Antibody variants against a Clostridium ATPase

Target, a Clostridium ATPase (possibly one domain of it): MKVIKRDGEVENFEISKIKVSIMKASDDIDEPLNKGDISSIGDIVEEFIKKNYRDSIKSSEIHDIVVNILEKNAFKNIAKAYDRTYDKAIR

Starting antibody Fv, numbered sequentially along each chain: VH: EVQLVESGGGLVQPGGSLRLSCAASGFTFSSYEMHWVRQAPGKGLEWVAYINPSNGNIYYADSVKGRFTISADTSKNTAYLQMNSLRAEDTAVYYCARFNIVLGNIIYALDYWGQGTLVTVSS VL: DIQMTQSPSSLSASVGDRVTITCRASQSVGVFLAWYQQKPGKAPKLLIYSASNLQSGVPSRFSGSRSGTDFTLTISSLQPEDFATYYCQQSFSARPTFGQGTKVEIK

Co-folded model of the target and the binder:
Amino acid sequence: MKVIKRDGEVENFEISKIKVSIMKASDDIDEPLNKGDISSIGDIVEEFIKKNYRDSIKSSEIHDIVVNILEKNAFKNIAKAYDRTYDKAIR
Amino acid sequence: EVQLVESGGGLVQPGGSLRLSCAASGFTFSSYEMHWVRQAPGKGLEWVAYINPSNGNIYYADSVKGRFTISADTSKNTAYLQMNSLRAEDTAVYYCARFNIVLGNIIYALDYWGQGTLVTVSS
Amino acid sequence: DIQMTQSPSSLSASVGDRVTITCRASQSVGVFLAWYQQKPGKAPKLLIYSASNLQSGVPSRFSGSRSGTDFTLTISSLQPEDFATYYCQQSFSARPTFGQGTKVEIK
């Protein structure tokens, strides 16, 4: 599974990078996720991506998926913090 | 066998109240979002509200916010829609449906629906 | 709210025809799009989830695809039991909205 970045750069999909970015967003607003919550969110994101994408996924789509899953799991403030990241080119 | 059974519909005057129930069976109730979707006679589907019983996450359509309250009782495997200040435009068949976000078989859609209960708001 | 616009609102077709229904989102919804079938007097039934995945028990003549914010439901060879109304729904936003529906009638 490859990730296509906004600048066209391609890298391997790694759920650990997504978990780190979620943890950063939660820490930035002083609402740190516990290990159980980050693991659960990560497992949902990974399963959804692997089910719906075969060879590649755009980084903008990973971003939108993470925001949606955080919101559906009642982490609304963390979802907002994550959504404000500079990795998203257009809202 | 997954089953969703709505009840509590009927005839009510404008300004009145009704409480709808959605009795669920055949699945782990708290693992799914419970949605209410309505359909006015001869019209399309309109999403109304949902609740996640495990975390209490709740959302409403703008058309019902402030008048309707969704809730769930996990001990009874039942979702409720309390409808207050009813208007003629609230006349519809009300469906409950479950939204599947369950790990191991994520669908991310309303995979099972009840058969609906009719609410008529009329003088 | 995200508006979902279906096209056409209705169509007439014969058994065996290829039928295409489109749904356009007013903004990006990613793959968070489902298709439902509703027959008169019945509850809706899930056909396609996450834009292109066929729900269990749904015939393989149904398929879904996405191009940007444009989504397509295709019935490759229309059968008598496929005469129904079809709805798309986005689940990207906190308030998941439906399209207005497309009625498929016998010609």
């Amino acid at each position: 599974m490859k990730v296509i970045k906004r600048d066209g750069e391609v890298e391997n999909f790694e759920i650990s990078k997504i978990k780190v970015s979620i943890m950063k967003a939660s820490d930035d607003i002083d609402e740190p996720l516990n290990k159980g919550d980050i693991s659960s969110i990560g497992d949902i994101v990974e399963e959804f991506i692997k089910k719906n994408y075969r060879d590649s996924i755009k980084s903008s789509e990973i971003h939108d998926i993470v925001v949606n899953i955080l919101e559906k799991n009642a982490f609304k403030n963390i979802a907002k913090a994550y959504d404000r990241t500079y990795d998203k080119a257009i809202r | 066998e997954v089953q969703l059974v709505e009840s509590g519909g009927g005839l009510v005057q404008p300004g009145g109240s009704l409480r709808l129930s959605c009795a669920a069976s055949g699945f782990t109730f708290s693992s799914y979002e419970m949605h209410w979707v309505r359909q006015a006679p001869g019209k399309g589907l309109e999403w109304v509200a949902y609740i996640n019983p495990s975390n209490g996450n709740i959302y409403y359509a703008d058309s019902v916010k402030g008048r309707f309250t969704i809730s769930a009782d996990t001990s009874k495997n039942t979702a409720y829609l309390q409808m207050n200040s009813l208007r003629a435009e609230d006349t519809a068949v009300y469906y409950c449906a479950r939204f599947n976000i369950v790990l191991g078989n994520i669908i991310y859609a309303l995979d099972y629906w009840g058969q609906g209960t009719l609410v008529t708001v009329s003088s | 709210d995200i508006q979902m616009t279906q096209s056409p609102s209705s169509l007439s077709a014969s058994v065996g025809d290829r039928v295409t229904i489109t749904c356009r989102a007013s903004q990006s919804v990613g793959v968070f799009l489902a298709w439902y079938q509703q027959k008169p007097g019945k509850a809706p039934k899930l056909l396609i989830y996450s834009a292109s995945n066929l729900q269990s028990g749904v015939p393989s003549r149904f398929s879904g695809s996405r191009s940007g914010t444009d989504f397509t439901l295709t019935i490759s060879s229309l059968q008598p039991e496929d005469f129904a109304t079809y709805y798309c729904q986005q689940s990207f936003s906190a308030r998941p909205t439906f399209g207005q529906g497309t009625k498929v009638e016998i010609k």

All structures and effects on binding described here come from computation, not experiment.

1. What follows from swapping heavy-chain Y to F at position 50, N to K at 55 and Y to F at 59, all in CDR-H2? Prediction: binding diminishes sharply. K55 forms a salt bridge with target D37 but gives up the hydrogen bond to target K72's backbone. F59 lacks the hydroxyl that bonded to target E71, while position 50 stays marginal. The new charge pair apparently cannot offset these losses.

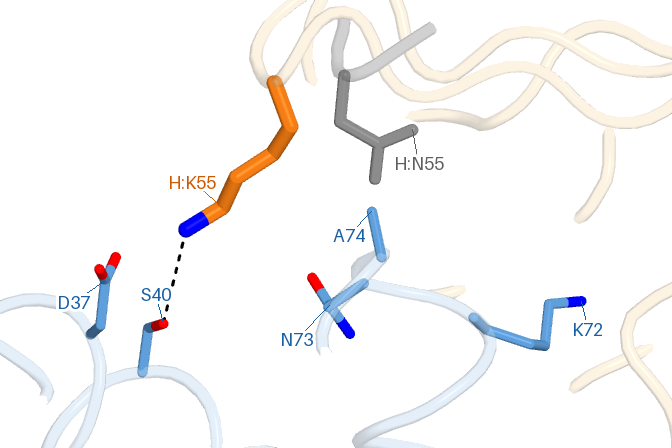
Heavy-chain N to K at 55 near target D37, K72 and A74, with the old side chain gray, the new one orange and target residues blue. Dashes in these pictures mark polar contacts in a single prediction; a bond that most other predictions lack is treated as absent in the text.

2. What about heavy-chain N to V at position 57 (CDR-H2), with F to V at 99 and I to L at 106 (CDR-H3)? Prediction: binding falls steeply, and no reliable complex emerges. Valine cannot reproduce N57's side-chain hydrogen bonding near target E71 and K76, and has less reach than F99, which rested against target K72. Either change might contribute.

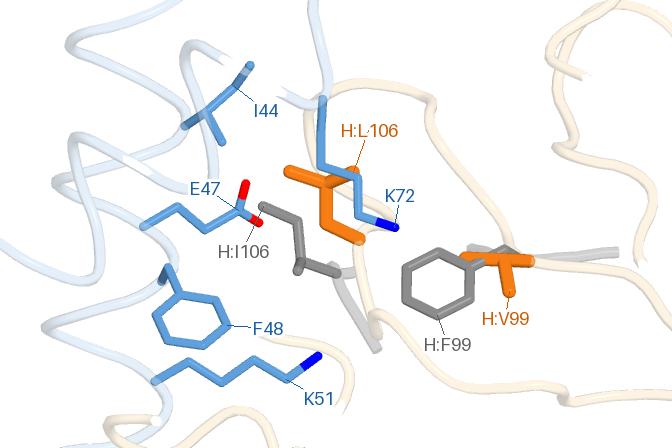
Heavy-chain I to L at 106 and F to V at 99, with target E47, F48 and K72.

3. How does the light chain fare with N to Y at position 53 (CDR-L2), plus S to F at 91 and F to Y at 92 (CDR-L3)? Prediction: binding is greatly diminished, and the placement is uncertain. N53 bonded to target N52, and the backbones of 91 and 92 to target N68. Bulkier side chains may crowd these close approaches.

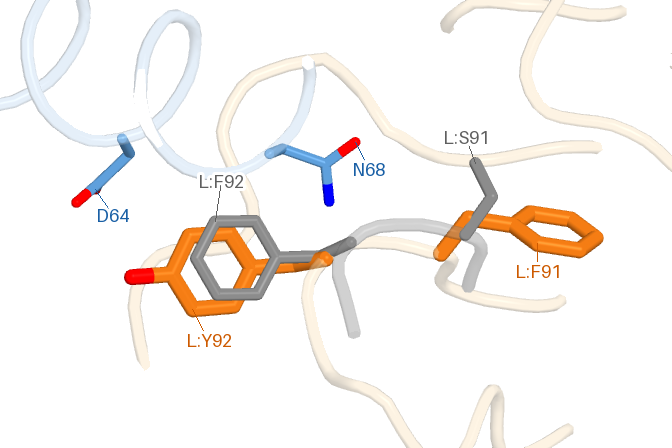
Light-chain F to Y at 92 and S to F at 91, beside target D64 and N68.

4. What comes of heavy-chain F to H at position 99, with light-chain F to I at 32 (CDR-L1) and F to L at 92? Prediction: a large loss of binding. I32 still meets target F48 but no longer I65 or N68, suggesting it is too short for this patch. H99 only grazes target K72, whereas L92 keeps the old contacts.

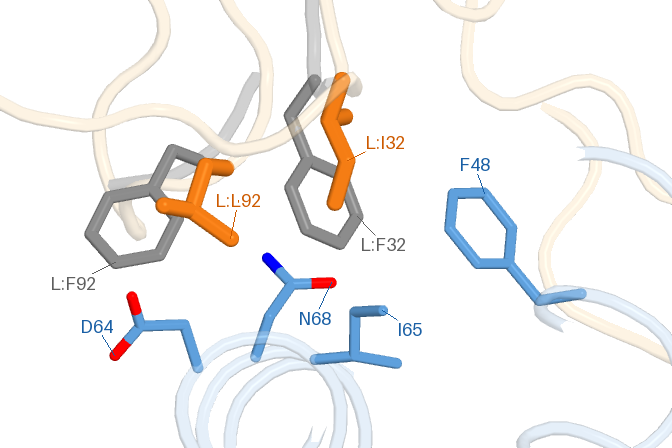
Light-chain F to I at 32 and F to L at 92, with target F48, D64, I65 and N68.

5. What if heavy-chain N to Q at position 55 joins light-chain F to G at 32 and Y to R at framework position 49? Prediction: binding drops heavily, with no dependable arrangement. Glycine removes the ring that covered target F48 and I65. Arginine puts a positive charge where Y49 bonded to target K51, so repulsion is plausible.

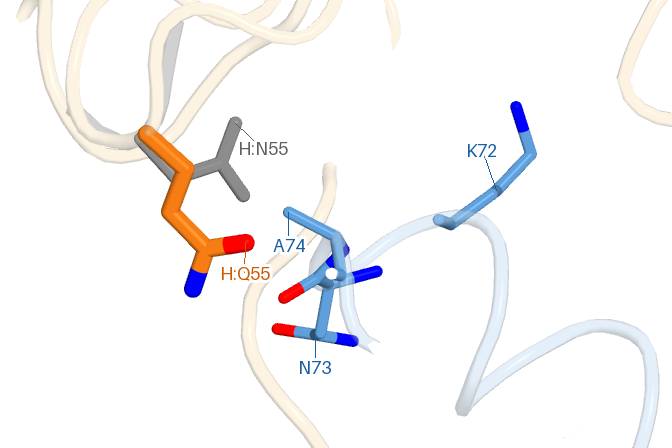
Heavy-chain N to Q at 55, overlaid on the earlier design's pose, near target K72 and A74.

6. And heavy-chain Y to P at position 59, with light-chain F to G at 32 and Y to L at 49? Prediction: binding is much diminished, and the complex is unresolved. Position 32 again loses its nonpolar surface. Neither proline nor leucine has the hydroxyl that the tyrosines offered to target E71 and K51.

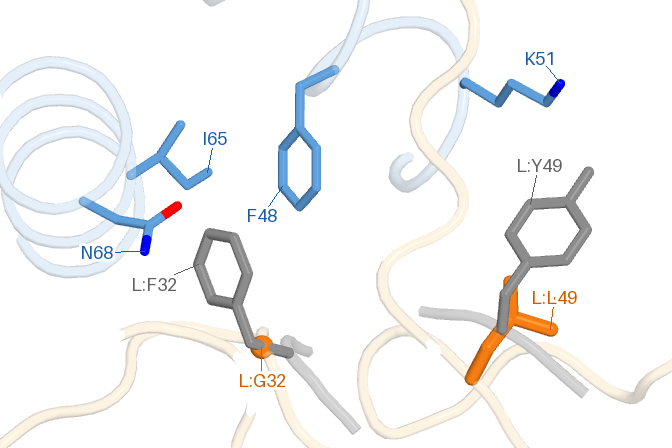
Light-chain F to G at 32 and Y to L at 49, with target F48, K51 and I65.

7. How do heavy-chain N to Q at position 52 (CDR-H2), N to S at 105 and Y to G at 108 (both CDR-H3) perform? Prediction: binding declines severely, without a trustworthy structure. Y108 lay against target F48, N68 and K72 and hydrogen-bonded to N68. Its removal is the likeliest cause, since heavy-chain N52 was peripheral and N105 bonded through its backbone.

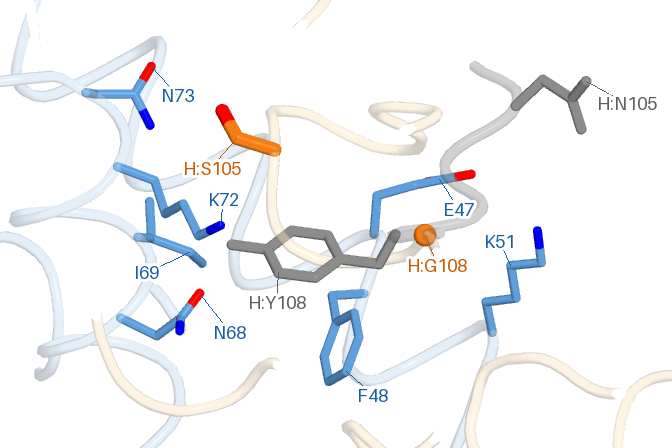
Heavy-chain Y to G at 108 and N to S at 105, with target E47, F48, N68 and K72.

8. What happens with heavy-chain L to Q at position 103 (CDR-H3) and I to L at 106, plus light-chain Y to E at 49? Prediction: the swaps boost binding. E49 replaces a hydrogen bond to target K51 with a salt bridge. L106 keeps its backbone bonds to target E47 and K51 and adds nonpolar contact with F48. These gains may outweigh Q103 retaining only target I44 and N105 losing its bond to target E47. All three swaps enter the working design.

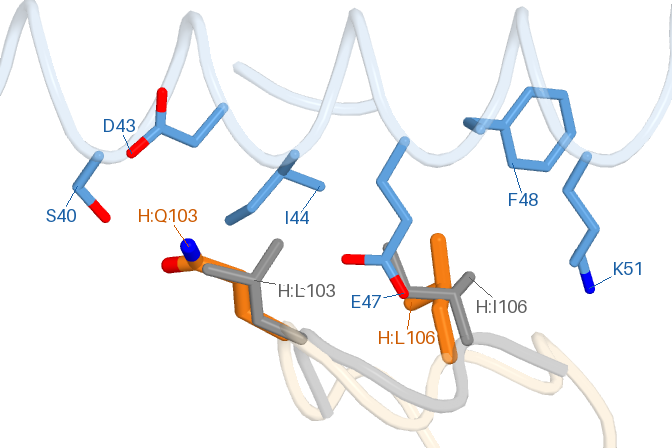
Heavy-chain I to L at 106 and L to Q at 103, with target I44, E47, F48 and K51.

9. How does this working design respond to heavy-chain G to S at position 104 (CDR-H3) and Y to F at 108, with light-chain S to P at 91? Prediction: binding plunges, and no convincing fit is found. F108 lacks the hydroxyl for bonding to target N68. The other swaps could distort backbones that bonded to target E47 and N68.

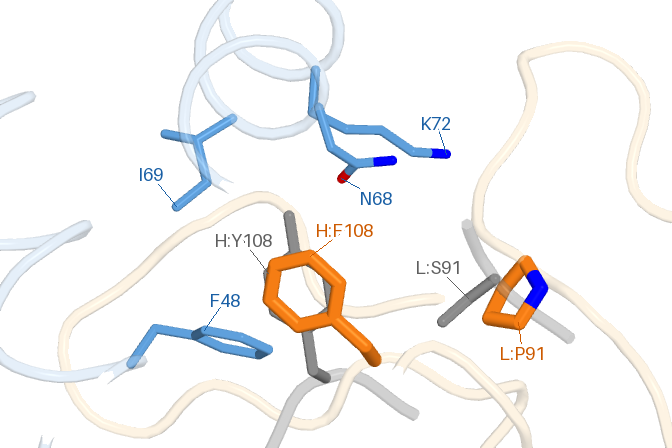
Heavy-chain Y to F at 108 and light-chain S to P at 91, near target F48, N68 and K72.

10. What results from heavy-chain N to V at position 55 and Y to R at 108, with light-chain F to Q at 92? Prediction: far weaker binding, with the orientation in doubt. Valine lacks the amide that bonded to target K72's backbone, and R108 would bring like charge near that lysine. Q92 gives up the ring that lay against target D64.

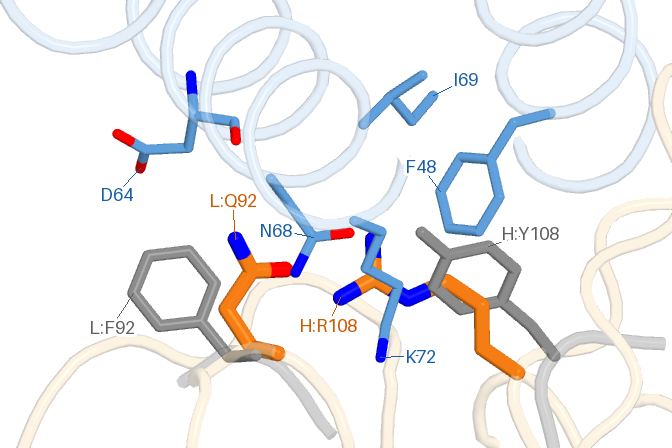
Heavy-chain Y to R at 108 and light-chain F to Q at 92, overlaid on the earlier design's pose, near target D64, N68 and K72.

11. What do heavy-chain N to Q at position 57, N to K at 105 and L to W at 106 do? Prediction: they diminish binding substantially. Q57 still bonds to target E71's backbone but loses K72, A74 and K76. K105 finds no lasting partner, and W106 trades target F48 for I44. New hydrogen bonds elsewhere apparently do not compensate.

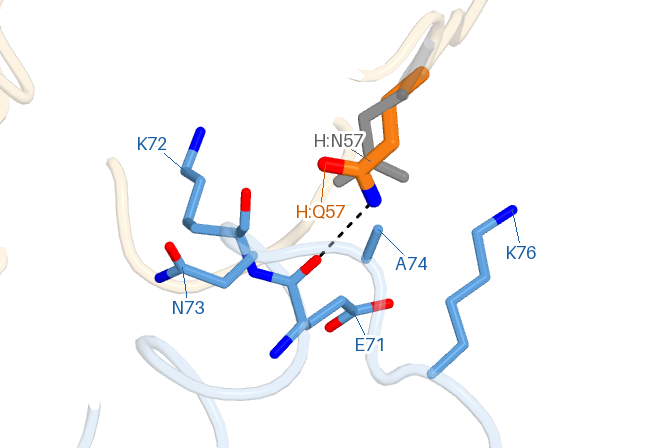
Heavy-chain N to Q at 57, with target E71, K72, A74 and K76.

12. What is the effect of heavy-chain N to S at position 57, with light-chain E to L at 49 and F to L at 92? Prediction: binding diminishes. S57 only brushes target E71, A74 and K76, and uncharged L49 forfeits the salt bridge to target K51. L92 preserves its contacts, so the other swaps seem more likely causes.

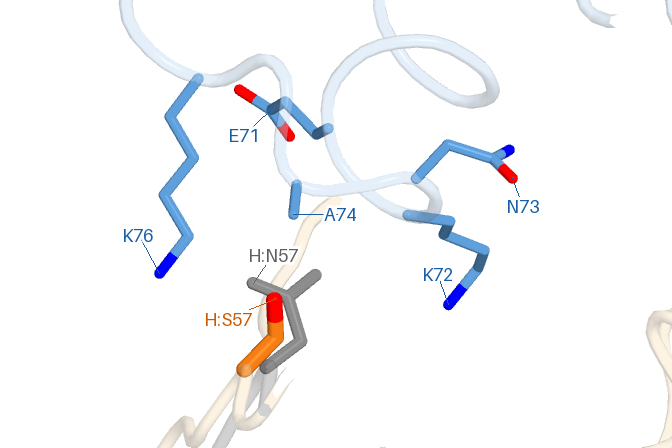
Heavy-chain N to S at 57, with target E71, A74 and K76.

13. How about heavy-chain Y to R at position 108, with light-chain E to D at 49 and S to G at 50 (CDR-L2)? Prediction: binding suffers badly, and the docking is unreliable. Arginine again replaces the ring beside target F48 and K72. D49 keeps its charge but may fall short of target K51. S50 had little contact to lose.

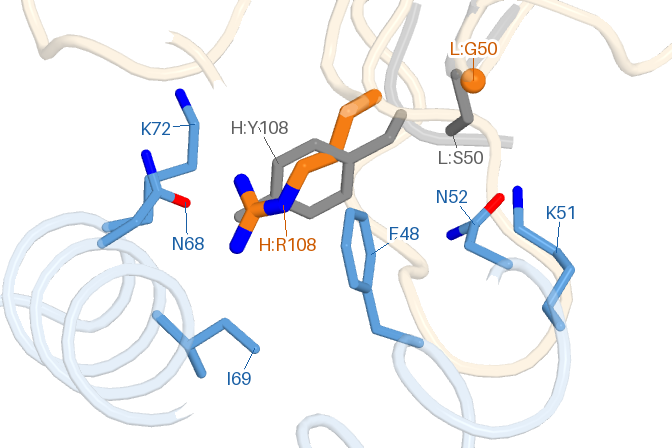
Heavy-chain Y to R at 108 and light-chain S to G at 50, overlaid on the earlier design's pose, near target F48, K51 and K72.

14. What changes with heavy-chain Y to L at position 59 and L to P at 106, plus light-chain E to D at 49? Prediction: binding is strongly diminished, leaving no credible complex. Proline has no backbone NH and may disrupt position 106's bonding to target E47 and K51. The ring against target K76 also goes, and the acid facing K51 shortens.

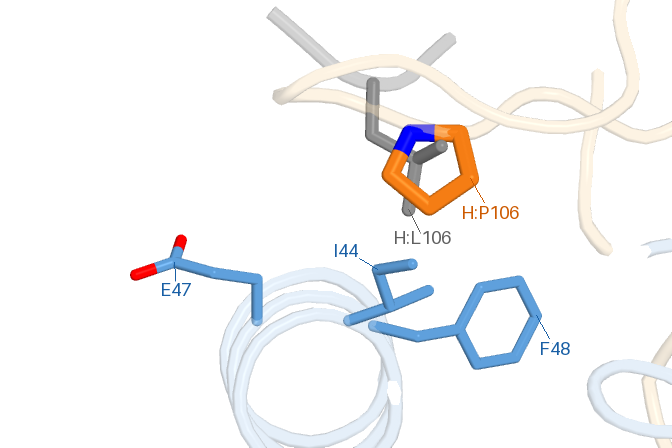
Heavy-chain L to P at 106, with target I44, E47 and F48.

15. Where do heavy-chain L to I at position 106 and Y to W at 108, with light-chain E to Y at 49, lead? Prediction: to a major drop in binding. W108 reaches target I69 but loses the hydrogen bond to N68. Restoring I106 and Y49 comes with loss of a backbone bond to target E47 and the salt bridge to K51. Broader packing seems a poor trade for these polar links.

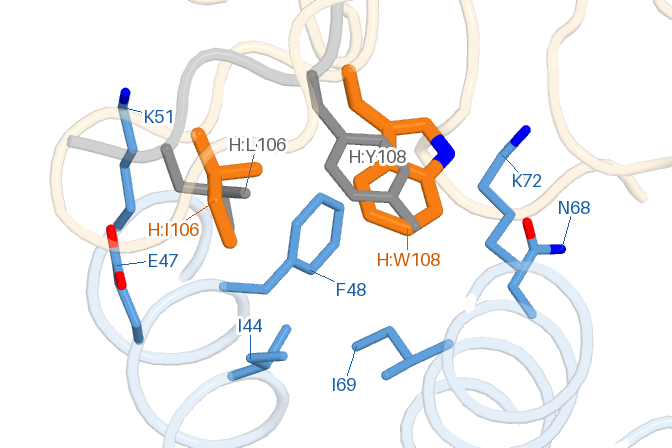
Heavy-chain Y to W at 108 and L to I at 106, with target E47, F48, N68 and I69.

16. What if heavy-chain Q to L at position 103 and Y to W at 108 accompany light-chain F to L at 92? Prediction: binding diminishes markedly. Yet W108 bonds to target N68 here, L103 regains target E47, and L92 holds its contacts. Heavy-chain N55 loses its bond to target K72, but the contacts do not readily explain so large a drop.

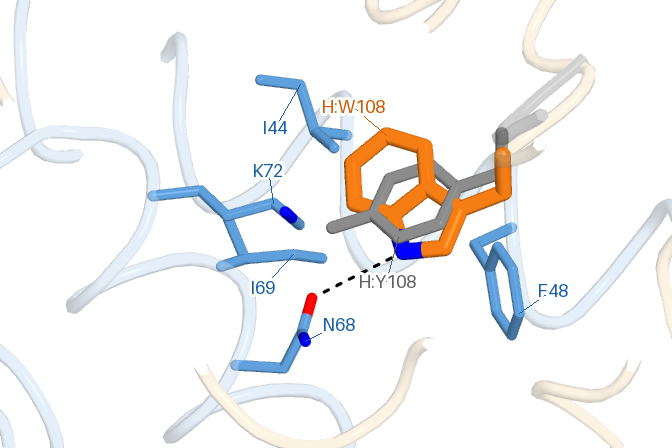
Heavy-chain Y to W at 108, with target F48, N68, I69 and K72.

17. What of heavy-chain I to L at position 101 (CDR-H3), with light-chain S to P at 91 and F to L at 92? Prediction: a steep decline in binding, with no settled geometry. I101 only skimmed target K72, and L92 kept its contacts in other variants. Proline is the likelier problem, as it may bend the backbone that bonded to target N68.

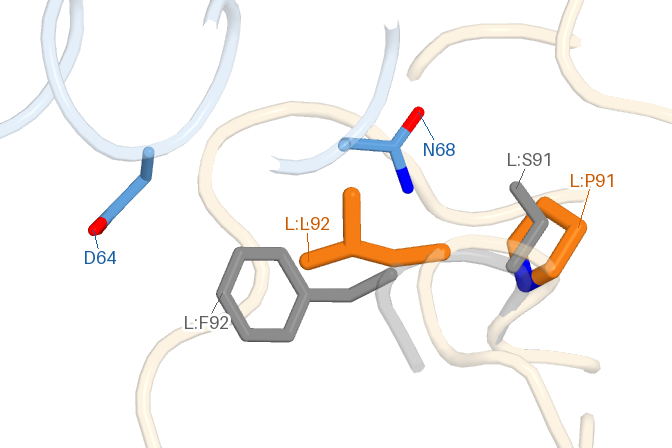
Light-chain F to L at 92 and S to P at 91, overlaid on the earlier design's pose, beside target D64 and N68.

18. How does heavy-chain N to L at position 57 combine with light-chain F to M at 32 and S to G at 50? Prediction: binding gets a boost. L57 gives up its hydrogen bonds and lies against target K72, whose long carbon chain can suit leucine. Flexible M32 preserves contact with target F48, I65 and N68, while G50 stays marginal. Heavy-chain N105 regains its bond to target E47, though light-chain S91 loses its bond to N68. No single swap can be credited, and all three join the working design.

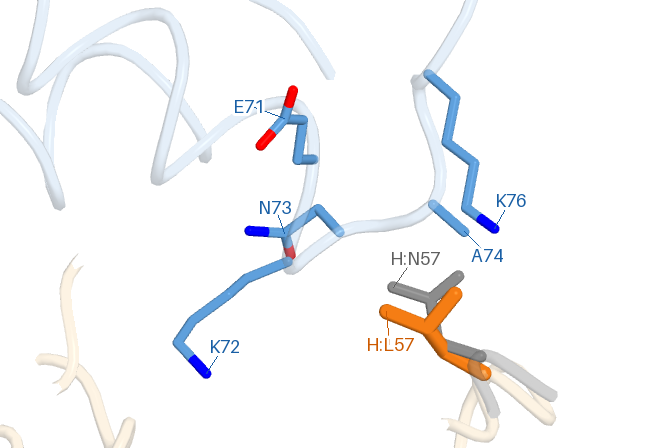
Heavy-chain N to L at 57, with target E71, K72, A74 and K76.

The best design carries the swaps from variants 8 and 18. Its modelled interface is confident, and it is predicted to bind far better than the start.

Final sequence: VH: EVQLVESGGGLVQPGGSLRLSCAASGFTFSSYEMHWVRQAPGKGLEWVAYINPSNGLIYYADSVKGRFTISADTSKNTAYLQMNSLRAEDTAVYYCARFNIVQGNLIYALDYWGQGTLVTVSS VL: DIQMTQSPSSLSASVGDRVTITCRASQSVGVMLAWYQQKPGKAPKLLIEGASNLQSGVPSRFSGSRSGTDFTLTISSLQPEDFATYYCQQSFSARPTFGQGTKVEIK

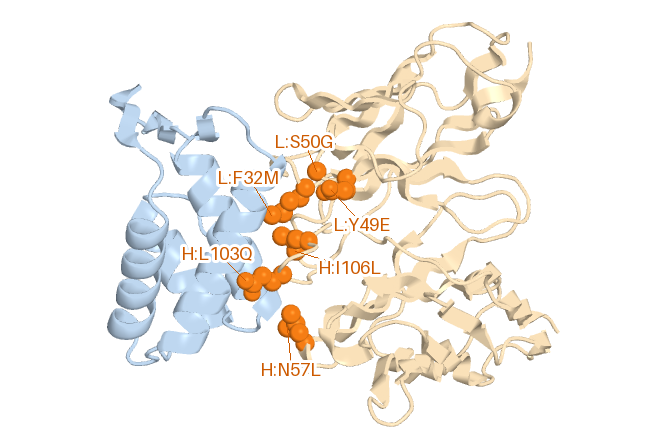
The final complex, with the target pale blue, the binder pale orange and side chains that differ from the start as orange spheres.

The predictions favor nonpolar cover over the target's helical patch at F48 and I65, supplied by heavy-chain L106 and Y108 and light-chain V31 and M32. Y108 also bonds to target N68, and every variant replacing it fares far worse. Around this patch, the favored design pairs opposite charges: light-chain E49 with target K51, heavy-chain E33 with target K72, and light-chain R66 with target E61. Target K72 also accepts heavy-chain L57 against its side chain and a hydrogen bond from heavy-chain N55 to its backbone.

The predictions also favor preserving the backbone bonds from heavy-chain 104 to 106 to target E47, and from light-chain F92 to target N68. They disfavor proline in these loops, short side chains at light-chain 32, and arginine facing target K51 or K72. Because the swaps always come in groups, these preferences remain inferences.